Researcher: The target is an HU family DNA-binding protein from Parabacteroides: MTKTELVQRIAEDTGQKATQVKRTVEALLGIVSDTLNEGSEIRFHNFGALHPWIQIERMARNPKTGVAVKIPRRVSVKFRPGTKLLKVLNK

The starting design is an antibody Fv: VH: EVQLVESGGGLVQPGGSLRLSCAASEFTVDDYFMSWVRQAPGKGLEWVSVIQLMGKTKYADSVKGRFTISRDNSKNTLYLQMNSLRAEDTGVYYCAREYPFYLDYWGQGTLVTVSS VL: DIQMTQSPSSLSASVGDRVTITCQASQDTDDYPNWYQQKPGKAPKLLIFDADNLRTGVPSRFSASGSGTDFTFTISSLQPEDIATYYCHQSDSYAFTFGQGTRLEIK

Backbone model:
Amino acid sequence: MTKTELVQRIAEDTGQKATQVKRTVEALLGIVSDTLNEGSEIRFHNFGALHPWIQIERMARNPKTGVAVKIPRRVSVKFRPGTKLLKVLNK
Amino acid sequence: EVQLVESGGGLVQPGGSLRLSCAASEFTVDDYFMSWVRQAPGKGLEWVSVIQLMGKTKYADSVKGRFTISRDNSKNTLYLQMNSLRAEDTGVYYCAREYPFYLDYWGQGTLVTVSS
Amino acid sequence: DIQMTQSPSSLSASVGDRVTITCQASQDTDDYPNWYQQKPGKAPKLLIFDADNLRTGVPSRFSASGSGTDFTFTISSLQPEDIATYYCHQSDSYAFTFGQGTRLEIK
């Protein structure tokens, strides 16, 4: 499912206009991105949480060439599913 | 092995200040959320503060405006600056590493006594 | 703030007994609480995180369960080394909060 399909489905389910739903979804994603960029978490009650985490600097090998490559320290994101979501997925 | 060692506790009068330190080994303090948790004598655990990635901080209501959490990556050390100390701030102060959202490693604690 | 009400406050049991400690959240949470063990004069240690995951090296006699606002920590067969105070910890939101603790002793 793409963002466009999700927006359309939300508009159908709620009776709202697709253009309004699109603005709201884009605002949500922007706020989630800004929150994670600040190094903080965002929690969706009864669904799960997104939080930043650090992939530490390390040395690895390029799997095609075998040459040593420095993997720089990076900020990444993890999703932690909530118990209610896990119950839905494992009835 | 991950280790956390607190220091800087002691006896202080009400209204006084202390700075606690927590030296970390085997990991970088900037790479984790880091927390302070305190325990009054004979009482339970009370979360005090967290410093998150990029330096965002949160505080328990009981310490907001009086305590400041910080860290120094060059020394790999977490700090808690405690100002305007009150008798109810008396306790053992633990630093703890947070892997969101649980405290996986704890220091041994440092005692703060606020008494006249 | 989410408050955690832990019971009992103290408990005395015999070696081999099944021990049950309960923790009640003041509102629904997304996650089960984490559980910590604190031996006298020592720092707390994480036993159970992320609902029912045992930390590496924690014996299988420790478990946790629950639903809604009611959560249970269980020692299936009490051992002498399990003498400690146990805390539940809600991490669903900041400020984090802990239960009042349950002091466990051997009869």

With residues numbered sequentially along each chain, how does it sit?

Modeller: All structures and outcomes here are computed, and none is confirmed by experiment. The Fv lies across the target's strands and nearby loops. Heavy-chain Phe101 rests among target Glu41, Arg43, Ala49, His51 and Arg80, while light-chain Asp31 and Asp50 pair with that same Arg80. Each mutant is compared with the template, the best design so far.

Researcher: Heavy-chain Leu53 lies against target Pro52 and Ile54, light-chain Asp31 pairs with target Arg80, and light-chain Ser91's backbone hydrogen-bonds to target Arg43. Could heavy-chain Leu53Phe with light-chain Asp31Glu and Ser91Asp give a tighter hold?

Modeller: No, a looser hold is predicted. No reliable bound arrangement emerges. The larger side chains may fit poorly, but none can be singled out.

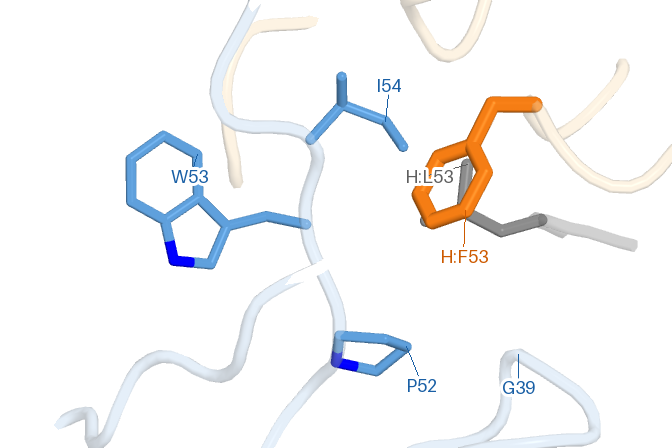
Heavy-chain Leu53Phe beside target Pro52, Trp53 and Ile54, with the old side chain gray, the new one orange and target residues blue. Here and below, any dashes link polar atoms that lie close in one sampled model; the text goes by what most predictions agree on, which may be fewer bonds.

Researcher: Heavy-chain Asp31 pairs with target Arg73, while heavy-chain Phe101 and light-chain Asp31 meet target Arg80. Would heavy-chain Asp31Asn and Phe101Leu with light-chain Asp31Asn be an upgrade?

Modeller: No, a predicted downgrade, with uncertain docking. Removing the charges facing those arginines, or the central ring, could be responsible.

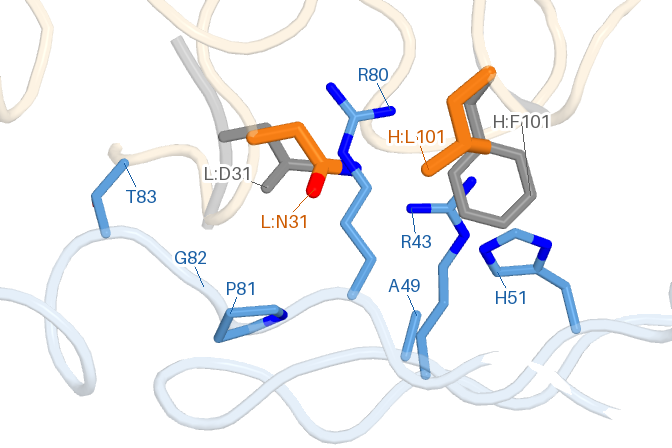
Heavy-chain Phe101Leu and light-chain Asp31Asn near target Arg43, His51, Arg80 and Thr83.

Researcher: Light-chain Ser93 only grazes target Arg43. Does Ser93Val reduce binding?

Modeller: Yes, it reduces predicted binding. There are no dependable contacts to explain why, though a branched, nonpolar side chain might disturb the loop facing target Arg43.

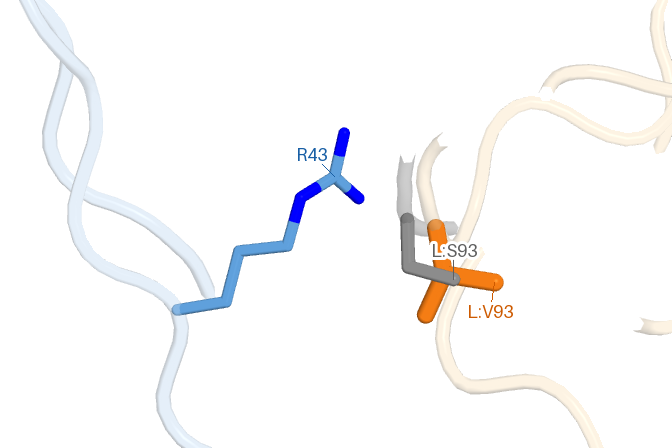
Light-chain Ser93Val beside target Arg43.

Researcher: How should heavy-chain Phe101Glu rank, replacing the ring that meets target Glu41, Ala49 and His51?

Modeller: Below the template in predicted binding, with no settled placement. Despite the nearby arginines, this patch probably suits a broad nonpolar ring better than a charge.

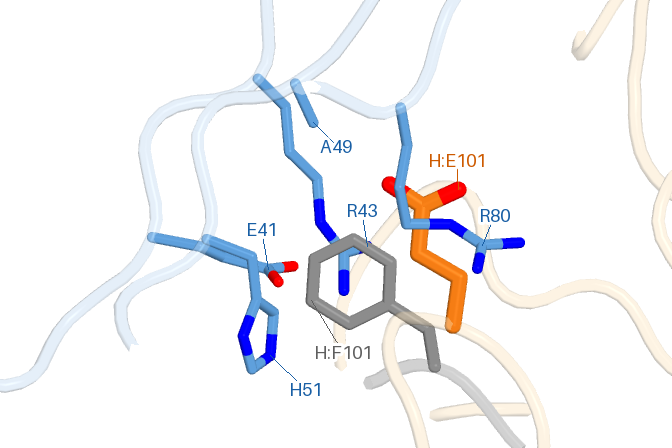
Heavy-chain Phe101Glu among target Glu41, Arg43, Ala49, His51 and Arg80.

Researcher: Light-chain Ser93 and Phe96 brush target Arg43, which heavy-chain Phe101 leans against. Could heavy-chain Phe101Thr with light-chain Ser93Thr and Phe96Val tighten the hold?

Modeller: No, the modelled hold is looser and the geometry uncertain. Losing both rings may leave a gap, though the replacements cannot be separated.

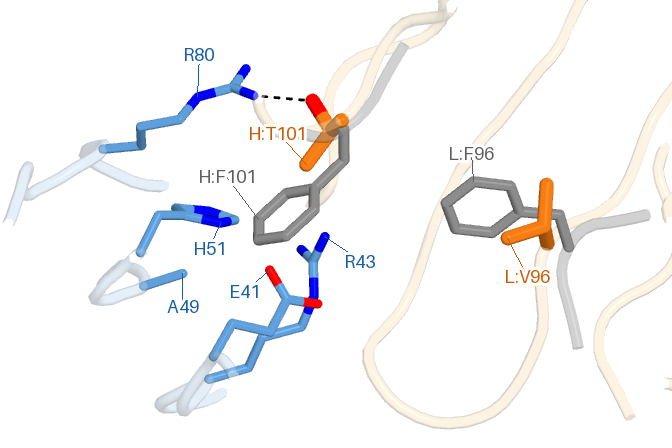
Heavy-chain Phe101Thr and light-chain Phe96Val near target Arg43, Ala49 and His51.

Researcher: Light-chain Asp92 hydrogen-bonds to target Arg43 through its backbone. Suppose someone swaps in Asp92Trp. Is that an upgrade?

Modeller: No, a computed downgrade, without a trustworthy complex. Tryptophan's large double ring may push that backbone out of position.

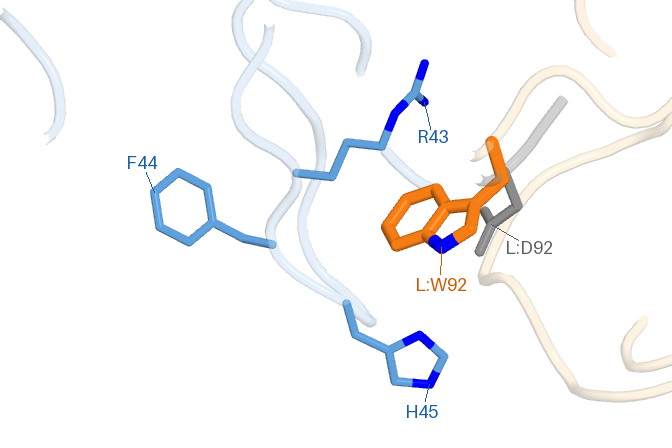
Light-chain Asp92Trp beside target Arg43, Phe44 and His45.

Researcher: Light-chain Pro33 makes no lasting target contact. Does Pro33Val reduce binding?

Modeller: No, it increases predicted binding, and this becomes the template. Valine makes no lasting contact either, so it may act by relaxing the loop. Heavy-chain Met54 now reaches target Val75, heavy-chain Pro100's backbone hydrogen-bonds to target Arg80, and light-chain Asp31 hydrogen-bonds to target Thr83. Meanwhile, heavy-chain Lys58 loses its salt bridge to target Glu41, and light-chain Asp30 loses hydrogen bonds to target His45 and the Thr83 backbone.

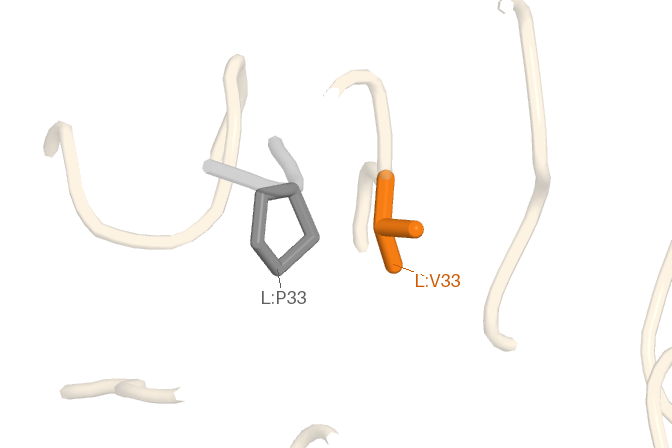
Light-chain Pro33Val, with no target residue close enough to draw.

Researcher: Heavy-chain Lys56 pairs with target Glu38, heavy-chain Tyr102 skims target Arg80, and light-chain Ser91 bonds to target Arg43. How should heavy-chain Lys56Val and Tyr102Trp with light-chain Ser91Gln rank?

Modeller: Far below the template in predicted binding, with no clear docking. Valine cannot keep the salt bridge, but added bulk at the other sites could also matter.

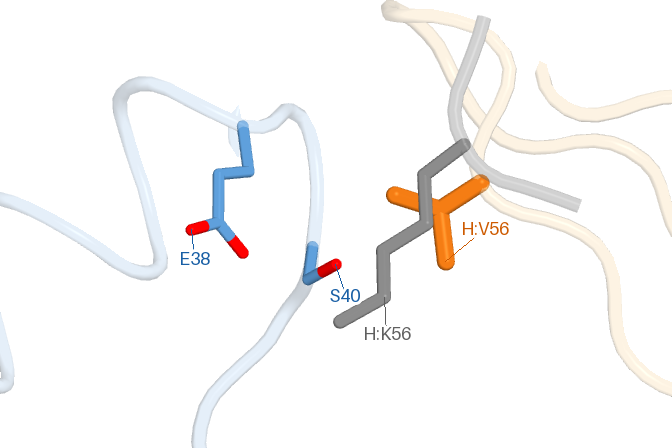
Heavy-chain Lys56Val near target Glu38 and Ser40.

Researcher: Heavy-chain Phe101 still meets target Arg43, Ala49 and Arg80, and light-chain Asp28 just reaches target His45. Could heavy-chain Phe101Trp with light-chain Asp28Thr give a tighter hold?

Modeller: No, a far looser hold is expected, and the placement is unresolved. Tryptophan may overfill the site, although its partner could contribute.

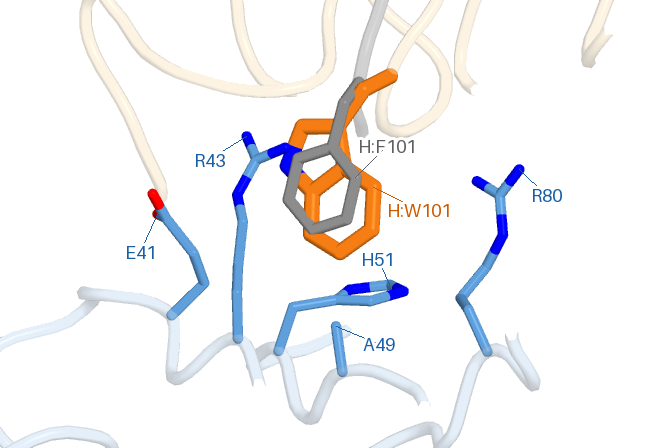
Heavy-chain Phe101Trp among target Glu41, Arg43, Ala49, His51 and Arg80.

Researcher: Heavy-chain Met54 touches target Glu38, Gly39 and Val75, and heavy-chain Pro100 meets target His51 and Arg80. Would Met54Phe with Pro100Phe be an upgrade?

Modeller: Yes, a predicted upgrade, and both enter the template. Heavy-chain Phe54 adds target Asn37, while heavy-chain Phe100 lies along target Lys78 and Arg80, keeping the earlier contacts. Heavy-chain Phe33 and Tyr99 also settle against target His51 and Trp53, respectively. The new rings probably cover more surface, including the hydrocarbon stems of basic side chains, but neither earns sole credit.

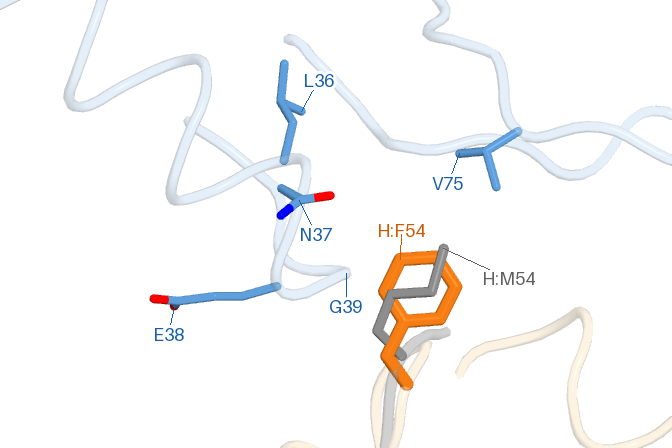
Heavy-chain Met54Phe beside target Asn37, Glu38, Gly39 and Val75.

Researcher: Heavy-chain Phe101 now contacts target Glu41, Arg43, Ala49 and His51, with light-chain Phe96 grazing that arginine. Does heavy-chain Phe101His with light-chain Phe96Leu reduce binding?

Modeller: Yes, predicted binding falls sharply, leaving no credible arrangement. Histidine may be too small and polar here, though the leucine could share the blame.

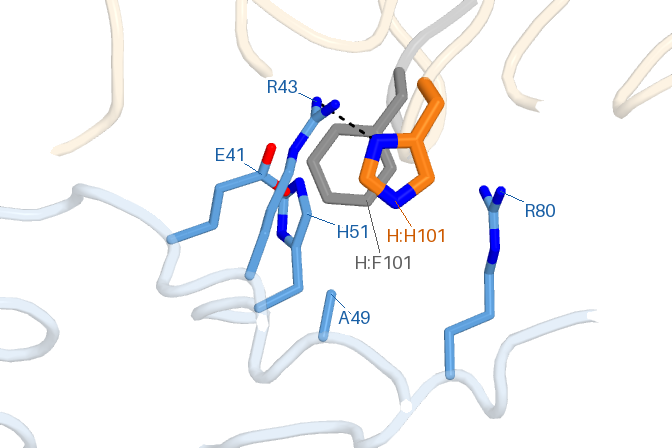
Heavy-chain Phe101His among target Glu41, Arg43, Ala49, His51 and Arg80.

Researcher: Light-chain Asp28 lightly touches target His45, Asn46 and Lys84. How should Asp28Tyr rank?

Modeller: Below the template in computed binding. Tyrosine rests on target Asn46, but packing is lost between heavy-chain Tyr99 and target Trp53, and between light-chain Asp92 and target His45. Accommodating the ring may shift the wider interface.

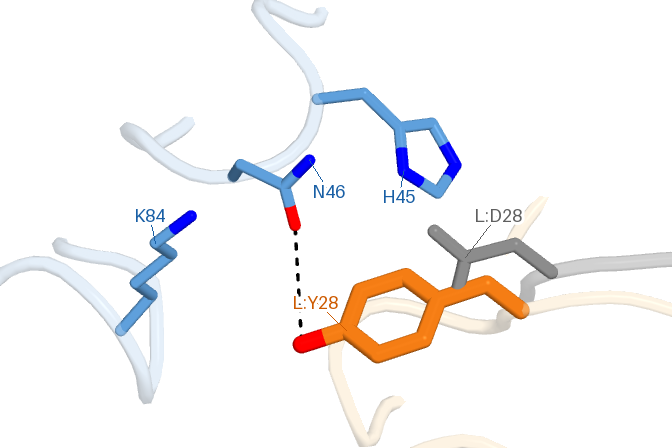
Light-chain Asp28Tyr near target His45, Asn46 and Lys84.

Researcher: Heavy-chain Asp30 has no consistent target partner. Could Asp30Glu tighten the hold?

Modeller: No, the predicted hold stays similar, so the template stands. The longer acid forms a salt bridge with target Arg73, perhaps offset by heavy-chain Tyr99 leaving target Trp53.

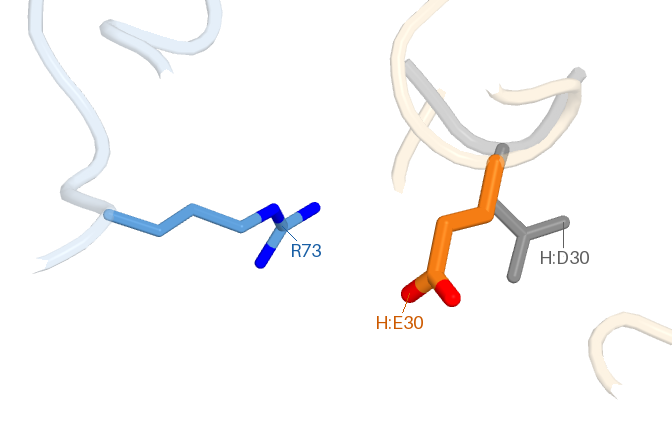
Heavy-chain Asp30Glu beside target Arg73.

Researcher: Heavy-chain Leu53 nestles against target Gly39, Pro52 and Ile54, sharing a backbone hydrogen bond with that glycine. Would Leu53Thr be an upgrade?

Modeller: No, a large predicted downgrade, with no dependable geometry. Short, polar threonine probably cannot fill this nonpolar patch as leucine does.

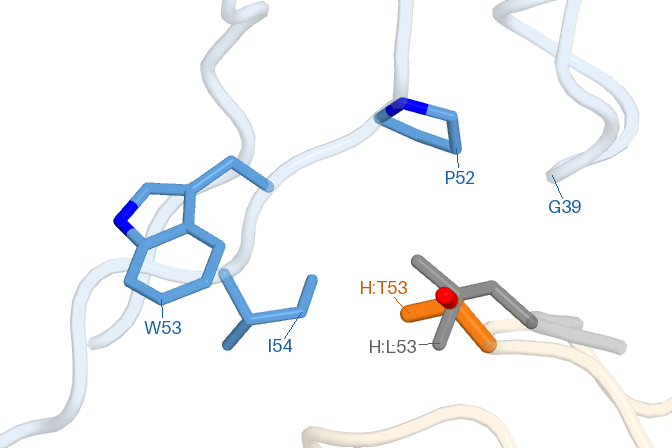
Heavy-chain Leu53Thr near target Gly39, Pro52, Trp53 and Ile54.

Researcher: Heavy-chain Phe100 contacts target His51, Lys78 and Arg80, light-chain Asp92 bonds to target Arg43 and His45, and light-chain Ala95 has no regular contact. Does heavy-chain Phe100Ile with light-chain Asp92Tyr and Ala95Pro reduce binding?

Modeller: No, predicted binding holds, and the template is unchanged. Isoleucine adds target Trp53 but loses the backbone bond to target Arg80. Tyrosine keeps aspartate's hydrogen bonds, and proline stays uninvolved. Among other shifts, heavy-chain Tyr32 gains target Trp53, while heavy-chain Phe54 loses target Glu38. Gains and losses may cancel.

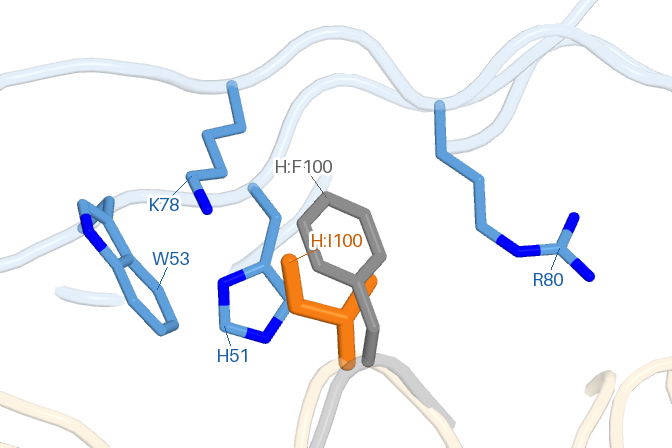
Heavy-chain Phe100Ile beside target His51, Trp53, Lys78 and Arg80.

Researcher: Heavy-chain Phe33 sits against target Gly39, His51 and Pro52. How should Phe33Tyr rank?

Modeller: Above the template in predicted binding, so it is carried forward. The ring stays on target His51, and hydrogen bonds form to target Glu41's side chain and the backbone of target Gly39 and Glu41. The added hydroxyl likely satisfies polar groups that phenylalanine cannot.

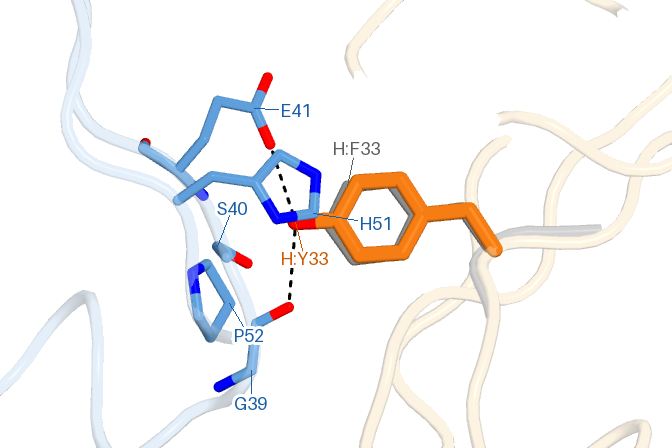
Heavy-chain Phe33Tyr near target Gly39, Glu41, His51 and Pro52.

Researcher: Heavy-chain Asp31 touches target Ile54 and pairs with target Arg73, heavy-chain Lys58 now lacks a steady partner, and light-chain Thr29 skims target His45. Could heavy-chain Asp31Met and Lys58Tyr with light-chain Thr29Val give a tighter hold?

Modeller: Yes, a tighter hold is predicted, and all three join the template. Methionine covers target Ile54 and Ile56, while heavy-chain Asp30 takes over the salt bridge. Tyrosine and valine add no contacts. Target Arg80 regains heavy-chain Phe101 and light-chain Asp31, though heavy-chain Gln52 and Phe100 lose hydrogen bonds. Matching the nonpolar patch plausibly helps, but no mutant isolates methionine.

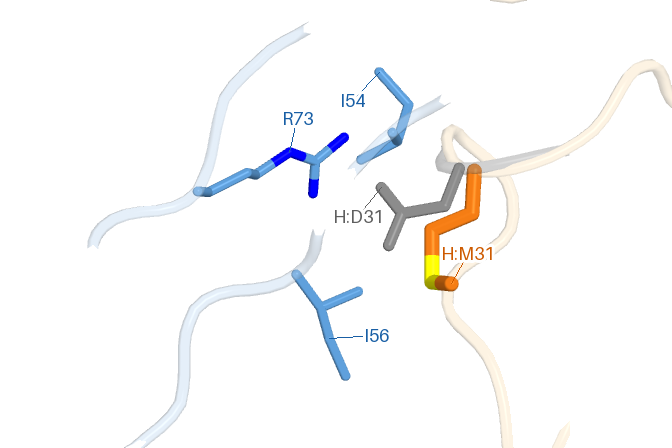
Heavy-chain Asp31Met beside target Ile54, Ile56 and Arg73.

Researcher: Heavy-chain Asp30 pairs with target Arg73, light-chain Asp92 pairs with target Arg43 and bonds to target His45, and light-chain Phe96 has no persistent contact. Would heavy-chain Asp30Glu with light-chain Asp92Tyr and Phe96Tyr be an upgrade?

Modeller: No, a predicted downgrade. Glutamate keeps its salt bridge, light-chain Tyr96 grazes target Arg43, and light-chain Asp28 gains target His45. Light-chain Tyr92 retains the hydrogen bonds but loses the charge pairing. That may matter, although an earlier combination tolerates this tyrosine, so the cause is unsettled.

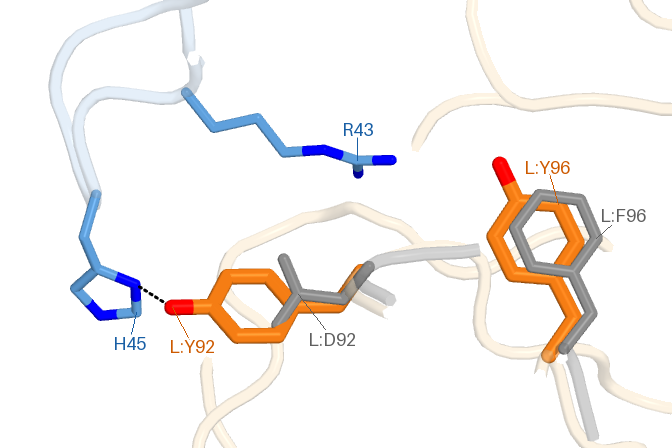
Light-chain Asp92Tyr and Phe96Tyr near target Arg43 and His45.

Researcher: Which design is best overall?

Modeller: The one carrying heavy-chain Asp31Met, Phe33Tyr, Met54Phe, Lys58Tyr and Pro100Phe, with light-chain Thr29Val and Pro33Val: VH: EVQLVESGGGLVQPGGSLRLSCAASEFTVDMYYMSWVRQAPGKGLEWVSVIQLFGKTYYADSVKGRFTISRDNSKNTLYLQMNSLRAEDTGVYYCAREYFFYLDYWGQGTLVTVSS VL: DIQMTQSPSSLSASVGDRVTITCQASQDVDDYVNWYQQKPGKAPKLLIFDADNLRTGVPSRFSASGSGTDFTFTISSLQPEDIATYYCHQSDSYAFTFGQGTRLEIK

Its predicted binding is far better than the starting design's, with moderate confidence in the interface.

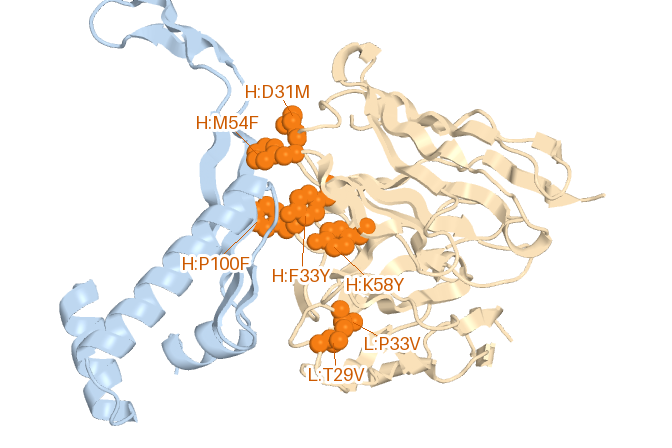
The whole final complex, target pale blue and binder pale orange, with side chains that differ from the start as orange spheres.

Researcher: What does this target want from a binder?

Modeller: The predictions favor nonpolar packing bordered by matching charges. On the heavy chain, that means Phe101 over target Ala49 and His51, Leu53 against target Pro52 and Ile54, and Tyr33 hydrogen-bonding around target Glu41. Heavy-chain Met31, Phe54 and Phe100 extend the packing, though their support comes from combined replacements. Light-chain Val33 appears to help indirectly.

The favored design places acids opposite the arginines: heavy-chain Asp30 at target Arg73, light-chain Asp31 and Asp50 at target Arg80, and light-chain Asp92 at target Arg43. Heavy-chain Lys56 complements target Glu38.

The predictions argue against replacing heavy-chain Phe101 or Leu53, and against light-chain Tyr28, Trp92 or Val93. An added contact at the rim need not improve predicted binding when packing is lost elsewhere.